# Edits to a minibinder against a GGDEF domain-containing protein

An arginine stands out on a leucine-rich helix of the binding site, bringing a positive charge to a largely hydrophobic surface of helices and strands. The target was a diguanylate cyclase (GGDEF) domain-containing protein from *Arboricoccus pini*, possibly a single domain of it. All structures and binding effects described here were computed, and none was measured.

Target sequence: MHFFAFYDVLTGLPNRRLFLEKLLQSLEHARVINGMVAVLLLDLDRFRLINESLGFATGDQVLSAVAGRLVAQLGEQETTARLSSDEFIILVPNVGSVEAAGKMARHLLETIRSGLVLADHELSL

Starting binder, 77 residues: MILIYFLKENEEISEKDSAIVKVPKDFTKKDFEKLKDKAIEIADEVYKLMEKKMPLLLDIKAETEDGNEFSFSKIFN

Every edit was made in the binder, on the running best, which at first was the starting design.

## 1. L7->M

L7->M was predicted to make no difference to binding. Binder L7, in the first strand, only grazed target V37, and methionine grazed target M36 instead. A backbone hydrogen bond appeared between binder I2 and target L41, but the edit was not kept.

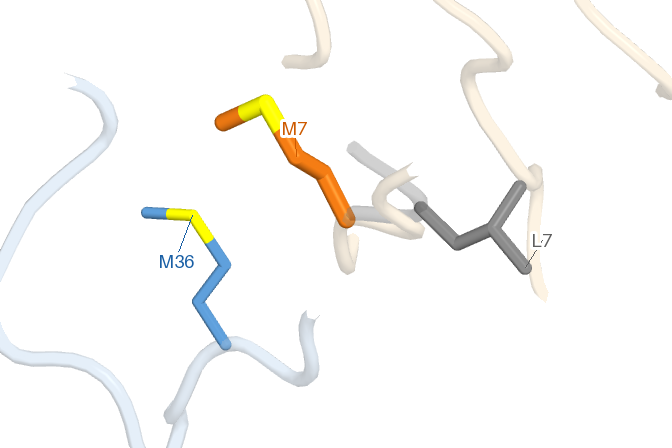
L7->M near target M36, with the old binder overlaid on the new pose, the old side chain gray, the new one orange and target residues blue. Each close-up shows one of several predicted models, with close polar atoms joined by dashes; the text follows the consensus of the predictions, so the two can differ.

## 2. Y5->N

The Y5->N variant's predicted binding paralleled the running best. The tyrosine had made only slight contact with target V39, while asparagine rested against target M36. The ring probably had little packing to lose in this design, and Y5 stayed.

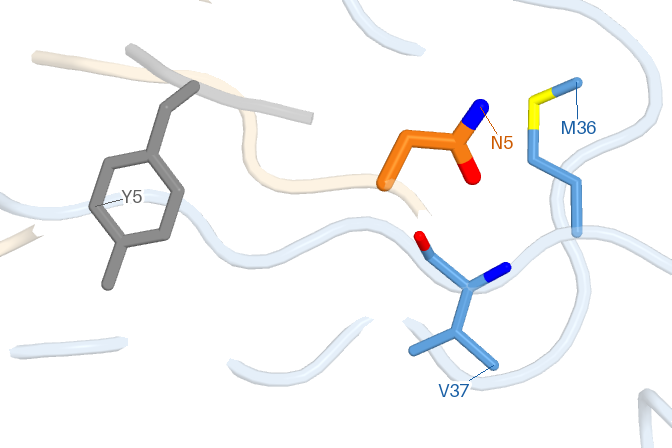
Y5->N with target M36 and V37, the old binder overlaid on the new pose.

## 3. I4->R + L7->K

Set against the running best, I4->R + L7->K was computed to be equivalent. Binder I4 and L7 had brushed target V39, L40 and V37. In a shifted pose, the arginine lay against target M36 and the lysine grazed target N34. The loosely engaged strand seemed able to accommodate charges by moving. Neither edit was retained.

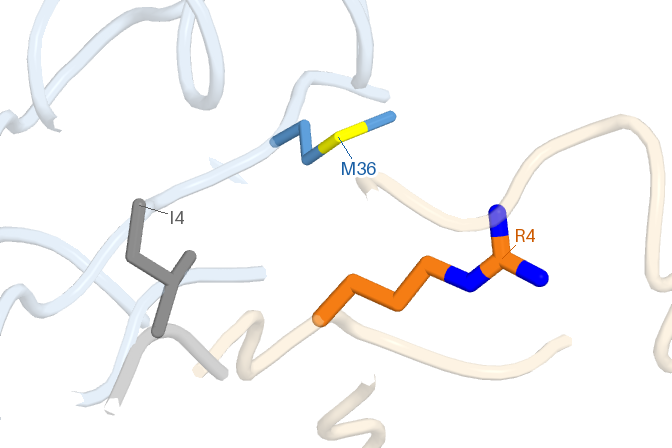
I4->R with target M36, the old binder overlaid on the new pose.

## 4. L7->F + E41->L

The L7->F + E41->L variant looked like neither a better nor a worse binder in the model. Neither new side chain held a lasting contact, and the salt bridge from binder E41, in the first helix, to target R16 disappeared. That bridge may have been dispensable, or offset by a new one from binder K38 to target D43. The running best stood.

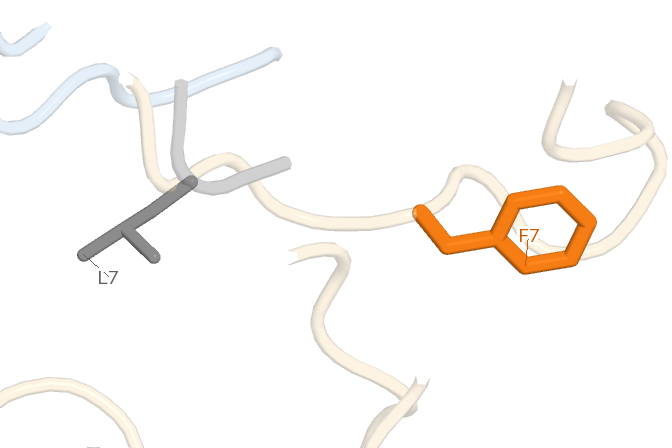
L7->F, with the old binder overlaid on the new pose and no target residue close enough to draw.

## 5. V46->L

In this binder, V46->L did not appreciably alter predicted binding. Valine and leucine both nestled against target L23, L24 and L27, so this helical patch apparently accepted either aliphatic side chain. Other packing was both gained and lost, and V46 remained.

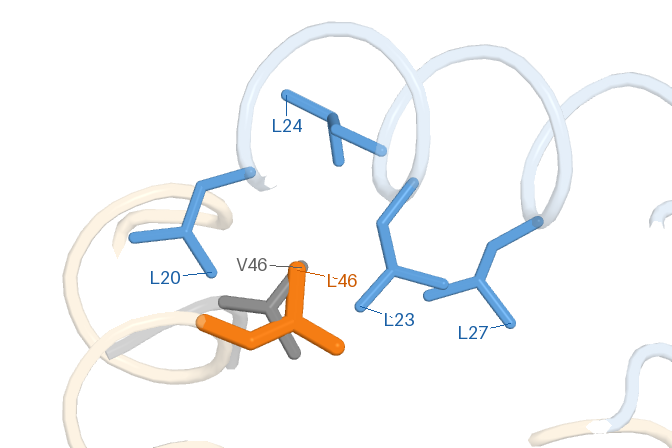
V46->L among target L20, L23, L24 and L27.

## 6. L3->E + K38->N

For L3->E + K38->N, the prediction was weaker binding, with no reliable placement of the binder. Binder L3 had skimmed target V39, L40 and L41, while binder K38 had lain against target L41 and formed a salt bridge with target E87. A carboxylate beside a hydrophobic strand or the loss of that bridge could have been responsible. Both edits were dropped.

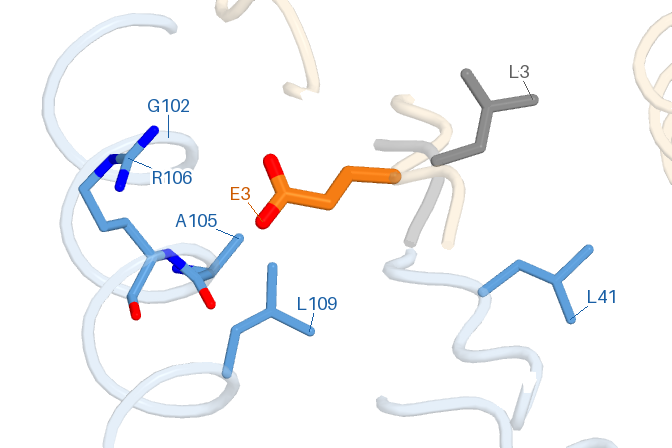
L3->E with target L41, A105, R106 and L109.

## 7. P24->K

The P24->K variant was expected to bind about as well as the running best. The loop proline had rested on target L109 and R113. Lysine instead hydrogen-bonded to the backbone of target L125 but approached the like charge of target R46. These effects may have cancelled, and the proline was retained.

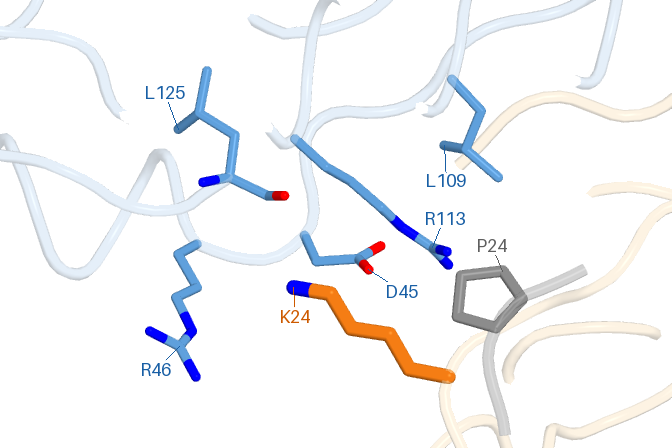
P24->K with target R46, L109, R113 and L125.

## 8. F6->P

Compared with the running best, F6->P gave a similar prediction. Phenylalanine had only skirted target V37 and A38, and proline met target A30 and R31 in a displaced pose. Binder K34 lost its salt bridge to target D43, while binder I2 gained a backbone hydrogen bond with target V39. Proline suits strands poorly, but the rearrangement may have compensated. The edit was not adopted.

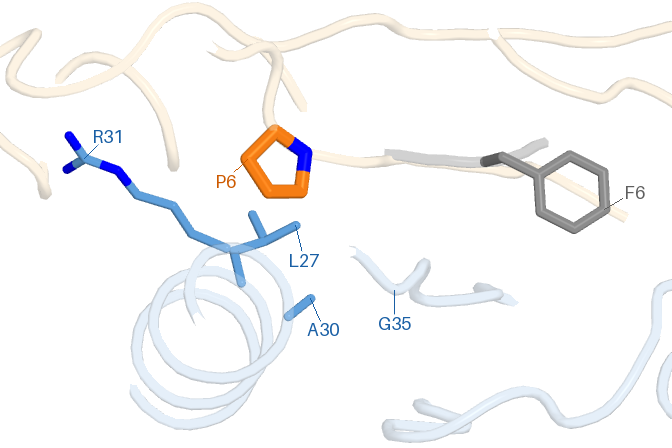
F6->P with target L27, A30, R31 and G35, the old binder overlaid on the new pose.

## 9. I2->V + E45->R

The I2->V + E45->R variant looked like a worse binder in the prediction, and its pose was uncertain. Binder I2 had lightly touched target L41, L42 and L109. Binder E45 had formed a salt bridge with target R16 and leaned on target L20. Replacing that attraction with a like charge was a plausible cause, although the edits were not separated. Both were discarded.

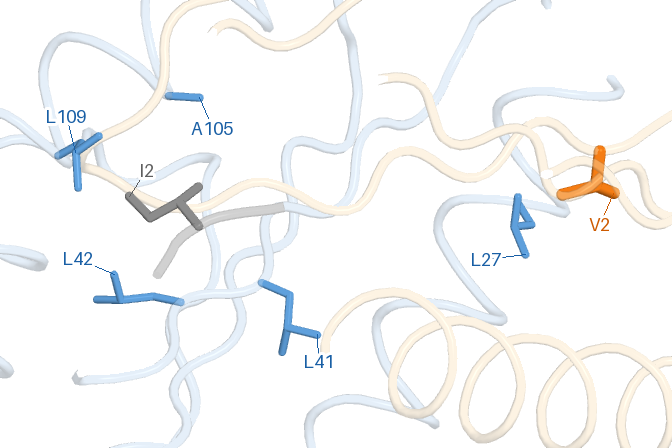
I2->V with target L41, L42, A105 and L109, the variant overlaid on the earlier pose.

## 10. F6->L + D17->R

F6->L + D17->R left predicted binding essentially unchanged. Leucine made closer contact than phenylalanine had, settling against target A38 and V98. Binder loop position 17 only grazed target V98 with either charge. The contacts did not explain why the added packing brought no benefit, and neither edit was kept.

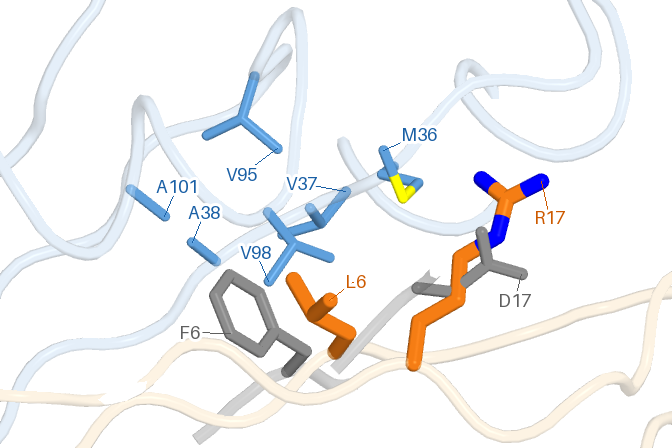
F6->L + D17->R near target A38, V95, V98 and A101.

## 11. E45->I

E45->I was predicted to be worse, and the model found no dependable pose. Isoleucine might suit neighbouring target L20, but it cannot replace the salt bridge to target R16. Together with design 9, this suggested that the acid itself mattered at binder position 45. E45 stayed.

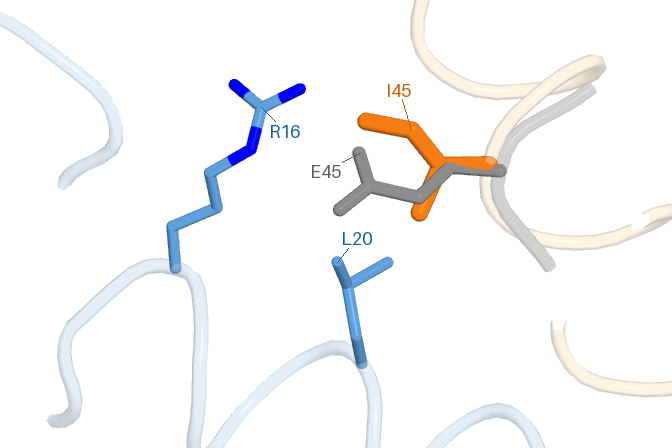
E45->I with target R16 and L20.

## 12. I2->Q

The I2->Q variant outperformed the running best in predicted binding. Isoleucine had merely brushed target L41, L42 and L109, whereas glutamine fitted against target L42 and A105. Further along the strand, binder Y5, F6 and E9 gained packing with target L41, V95 and R31, respectively. The longer side chain, unbranched near the backbone, may have let the whole strand seat more closely. This design became the running best.

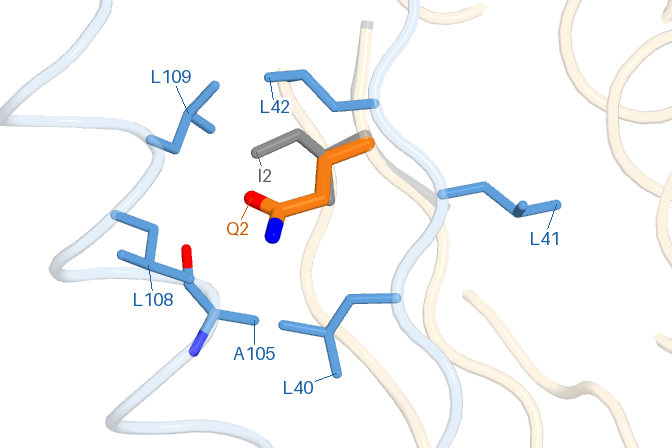
I2->Q with target L40, L42, A105 and L109.

## 13. Q2->G

Relative to the new running best, Q2->G was computed to bind less well. Glycine gave up the close fit to target L42 and A105, and binder Y5 and F6 lost their packing with target L41 and V95. Glutamine therefore seemed to help by filling space, beyond any benefit of removing isoleucine. Q2 was retained.

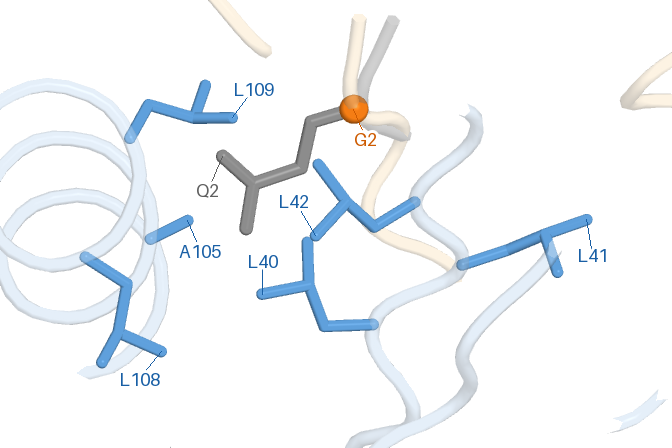
Q2->G with target L40, L42, A105 and L109.

## 14. L7->A + K8->T

The L7->A + K8->T variant looked like a far worse binder in the model. In the running best, binder L7 had packed against target L23 and L27 and paired its backbone with target V37, while binder K8 had covered target M36. Alanine kept no stable contact, and threonine only skimmed target L27 and G35. The binder moved, and its Y5 and F6 also lost packing. Shortening these side chains probably loosened the seated strand, though their separate roles were unresolved. Neither edit was carried forward.

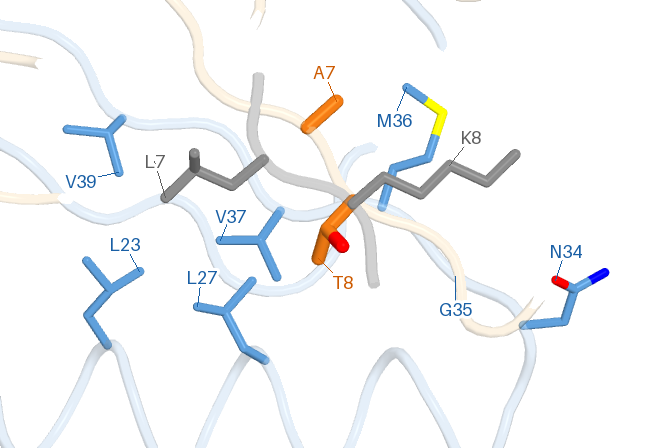
L7->A + K8->T with target L23, L27, M36 and V37.

## 15. L3->Y + Y5->K

In this binder, L3->Y + Y5->K sharply reduced predicted binding and left the pose in doubt. Binder L3 and Y5 had formed backbone hydrogen bonds with target L41 and V39, respectively, and the Y5 ring had covered both side chains. Added bulk at position 3 or charge at position 5 could have disturbed this strand pairing. Both edits were discarded.

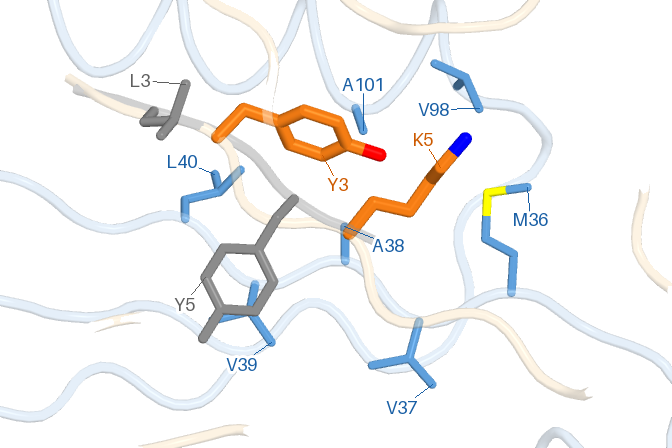
L3->Y + Y5->K with target V37, A38, V39 and L40.

## 16. Y5->K

For Y5->K alone, the prediction was also much weaker binding. Lysine left target V39 and L41 and only grazed target M36 and V98. As the binder moved, backbone hydrogen bonds from its positions 1, 3 and 5 to target D43, L41 and V39 were lost. This edit was thus sufficient for a large loss without L3->Y, probably because a charge suited the hydrophobic surface poorly. Asparagine had been tolerated here, but before the strand was closely seated. Y5 stayed.

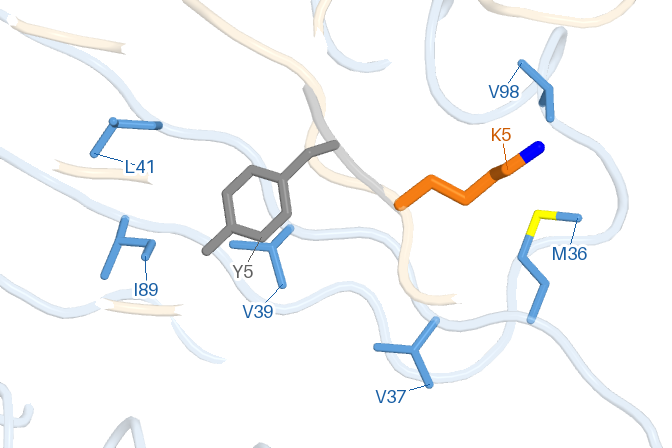
Y5->K with target M36, V39, L41 and V98.

## 17. K34->A

The K34->A variant's predicted binding fell below the running best. Alanine removed the salt bridge to target D43, and binder L35 and V46 lost packing with target L41 and L24. The lysine probably helped hold the helix in this pose, although the displaced pose of design 8 had managed without its bridge. K34 was kept.

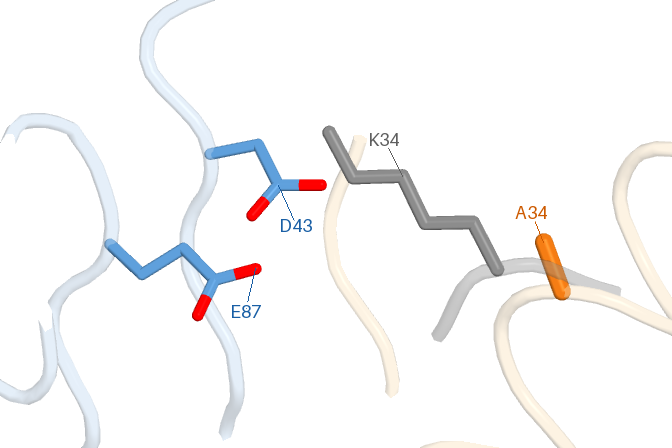
K34->A with target D43 and E87.

## 18. Y5->F

Against the running best, Y5->F was predicted to be better. Phenylalanine preserved the backbone hydrogen bond with target V39 and the packing against target V39 and L41, while binder K8 gained contact with target N34 and G35. Since the ring's partners were unchanged, the gain may have come from no longer holding a hydroxyl against a nonpolar surface. The edit joined Q2 in the running best.

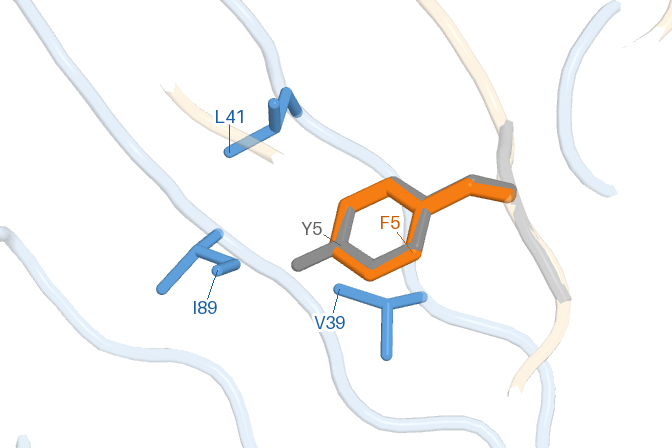
Y5->F with target V39, L41 and I89.

## 19. N10->G + A39->M

The N10->G + A39->M variant looked like a better binder in the prediction. Binder loop position 10 had no persistent target contact with either residue. In the helix, binder A39 had scarcely reached target L41, whereas methionine extended over target V39 and L41. Binder L7 also gained packing with target V39, while binder F5 lost it. Fuller coverage of this hydrophobic surface was a likely explanation, but neither edit was tested alone. Both were kept.

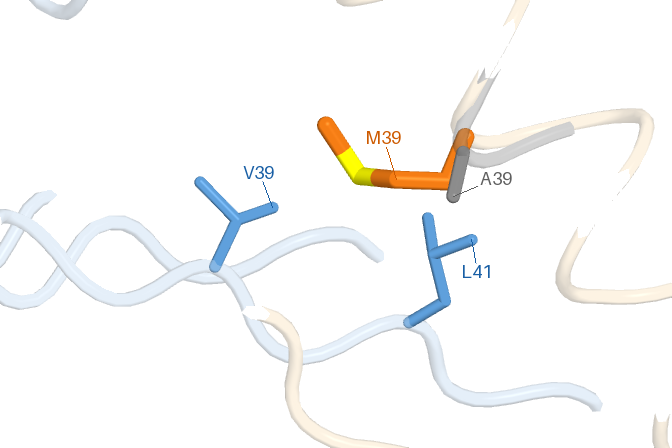
A39->M with target V39 and L41.

## The final design

Design 19 was the best overall, carrying I2->Q + Y5->F + N10->G + A39->M. It was predicted to bind far better than the starting design, with a confidently modelled interface.

Final binder: MQLIFFLKEGEEISEKDSAIVKVPKDFTKKDFEKLKDKMIEIADEVYKLMEKKMPLLLDIKAETEDGNEFSFSKIFN

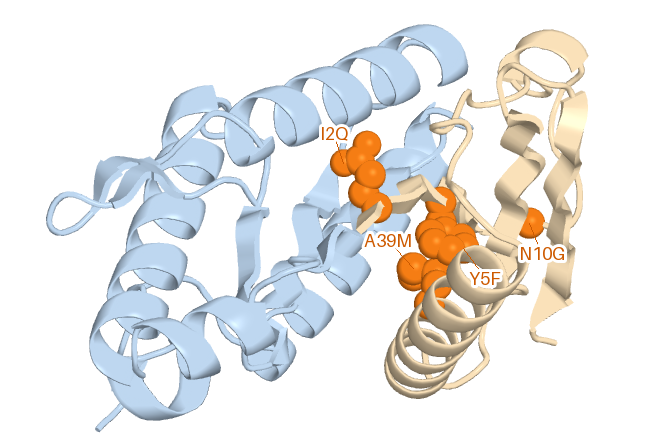
The final complex, with the target pale blue, the binder pale orange and side chains that differ from the start shown as orange spheres.

## What the target favored

The predictions favored a binder strand paired along the target's own, with binder M1, L3, F5 and L7 hydrogen-bonded through their backbones to target D43, L41, V39 and V37. Glutamine did best of the residues tried at binder position 2. In the final model it lay against target L40, L42, A105 and L109 and hydrogen-bonded to the A105 backbone. Hydrophobic binder I4 and F6 lay on the same side, near target A38 and A101.

Target V39 and L41 favored nonpolar cover, supplied between them by binder F5, L7 and M39. Target L23, L24 and L27 accepted valine or leucine at binder position 46. Around this core, the predictions favored an acid at binder position 45 facing target R16 and a lysine at position 34 facing target D43. Binder K38 also bridged to target E87, although it was never edited alone.

The models disfavored losing the charge at binder position 34 or 45 and, once the strand was seated, placing lysine at position 5, removing the side chain at position 2, or shortening positions 7 and 8 together. Tolerance seen in a loosely engaged strand was a poor guide to a closely fitted one.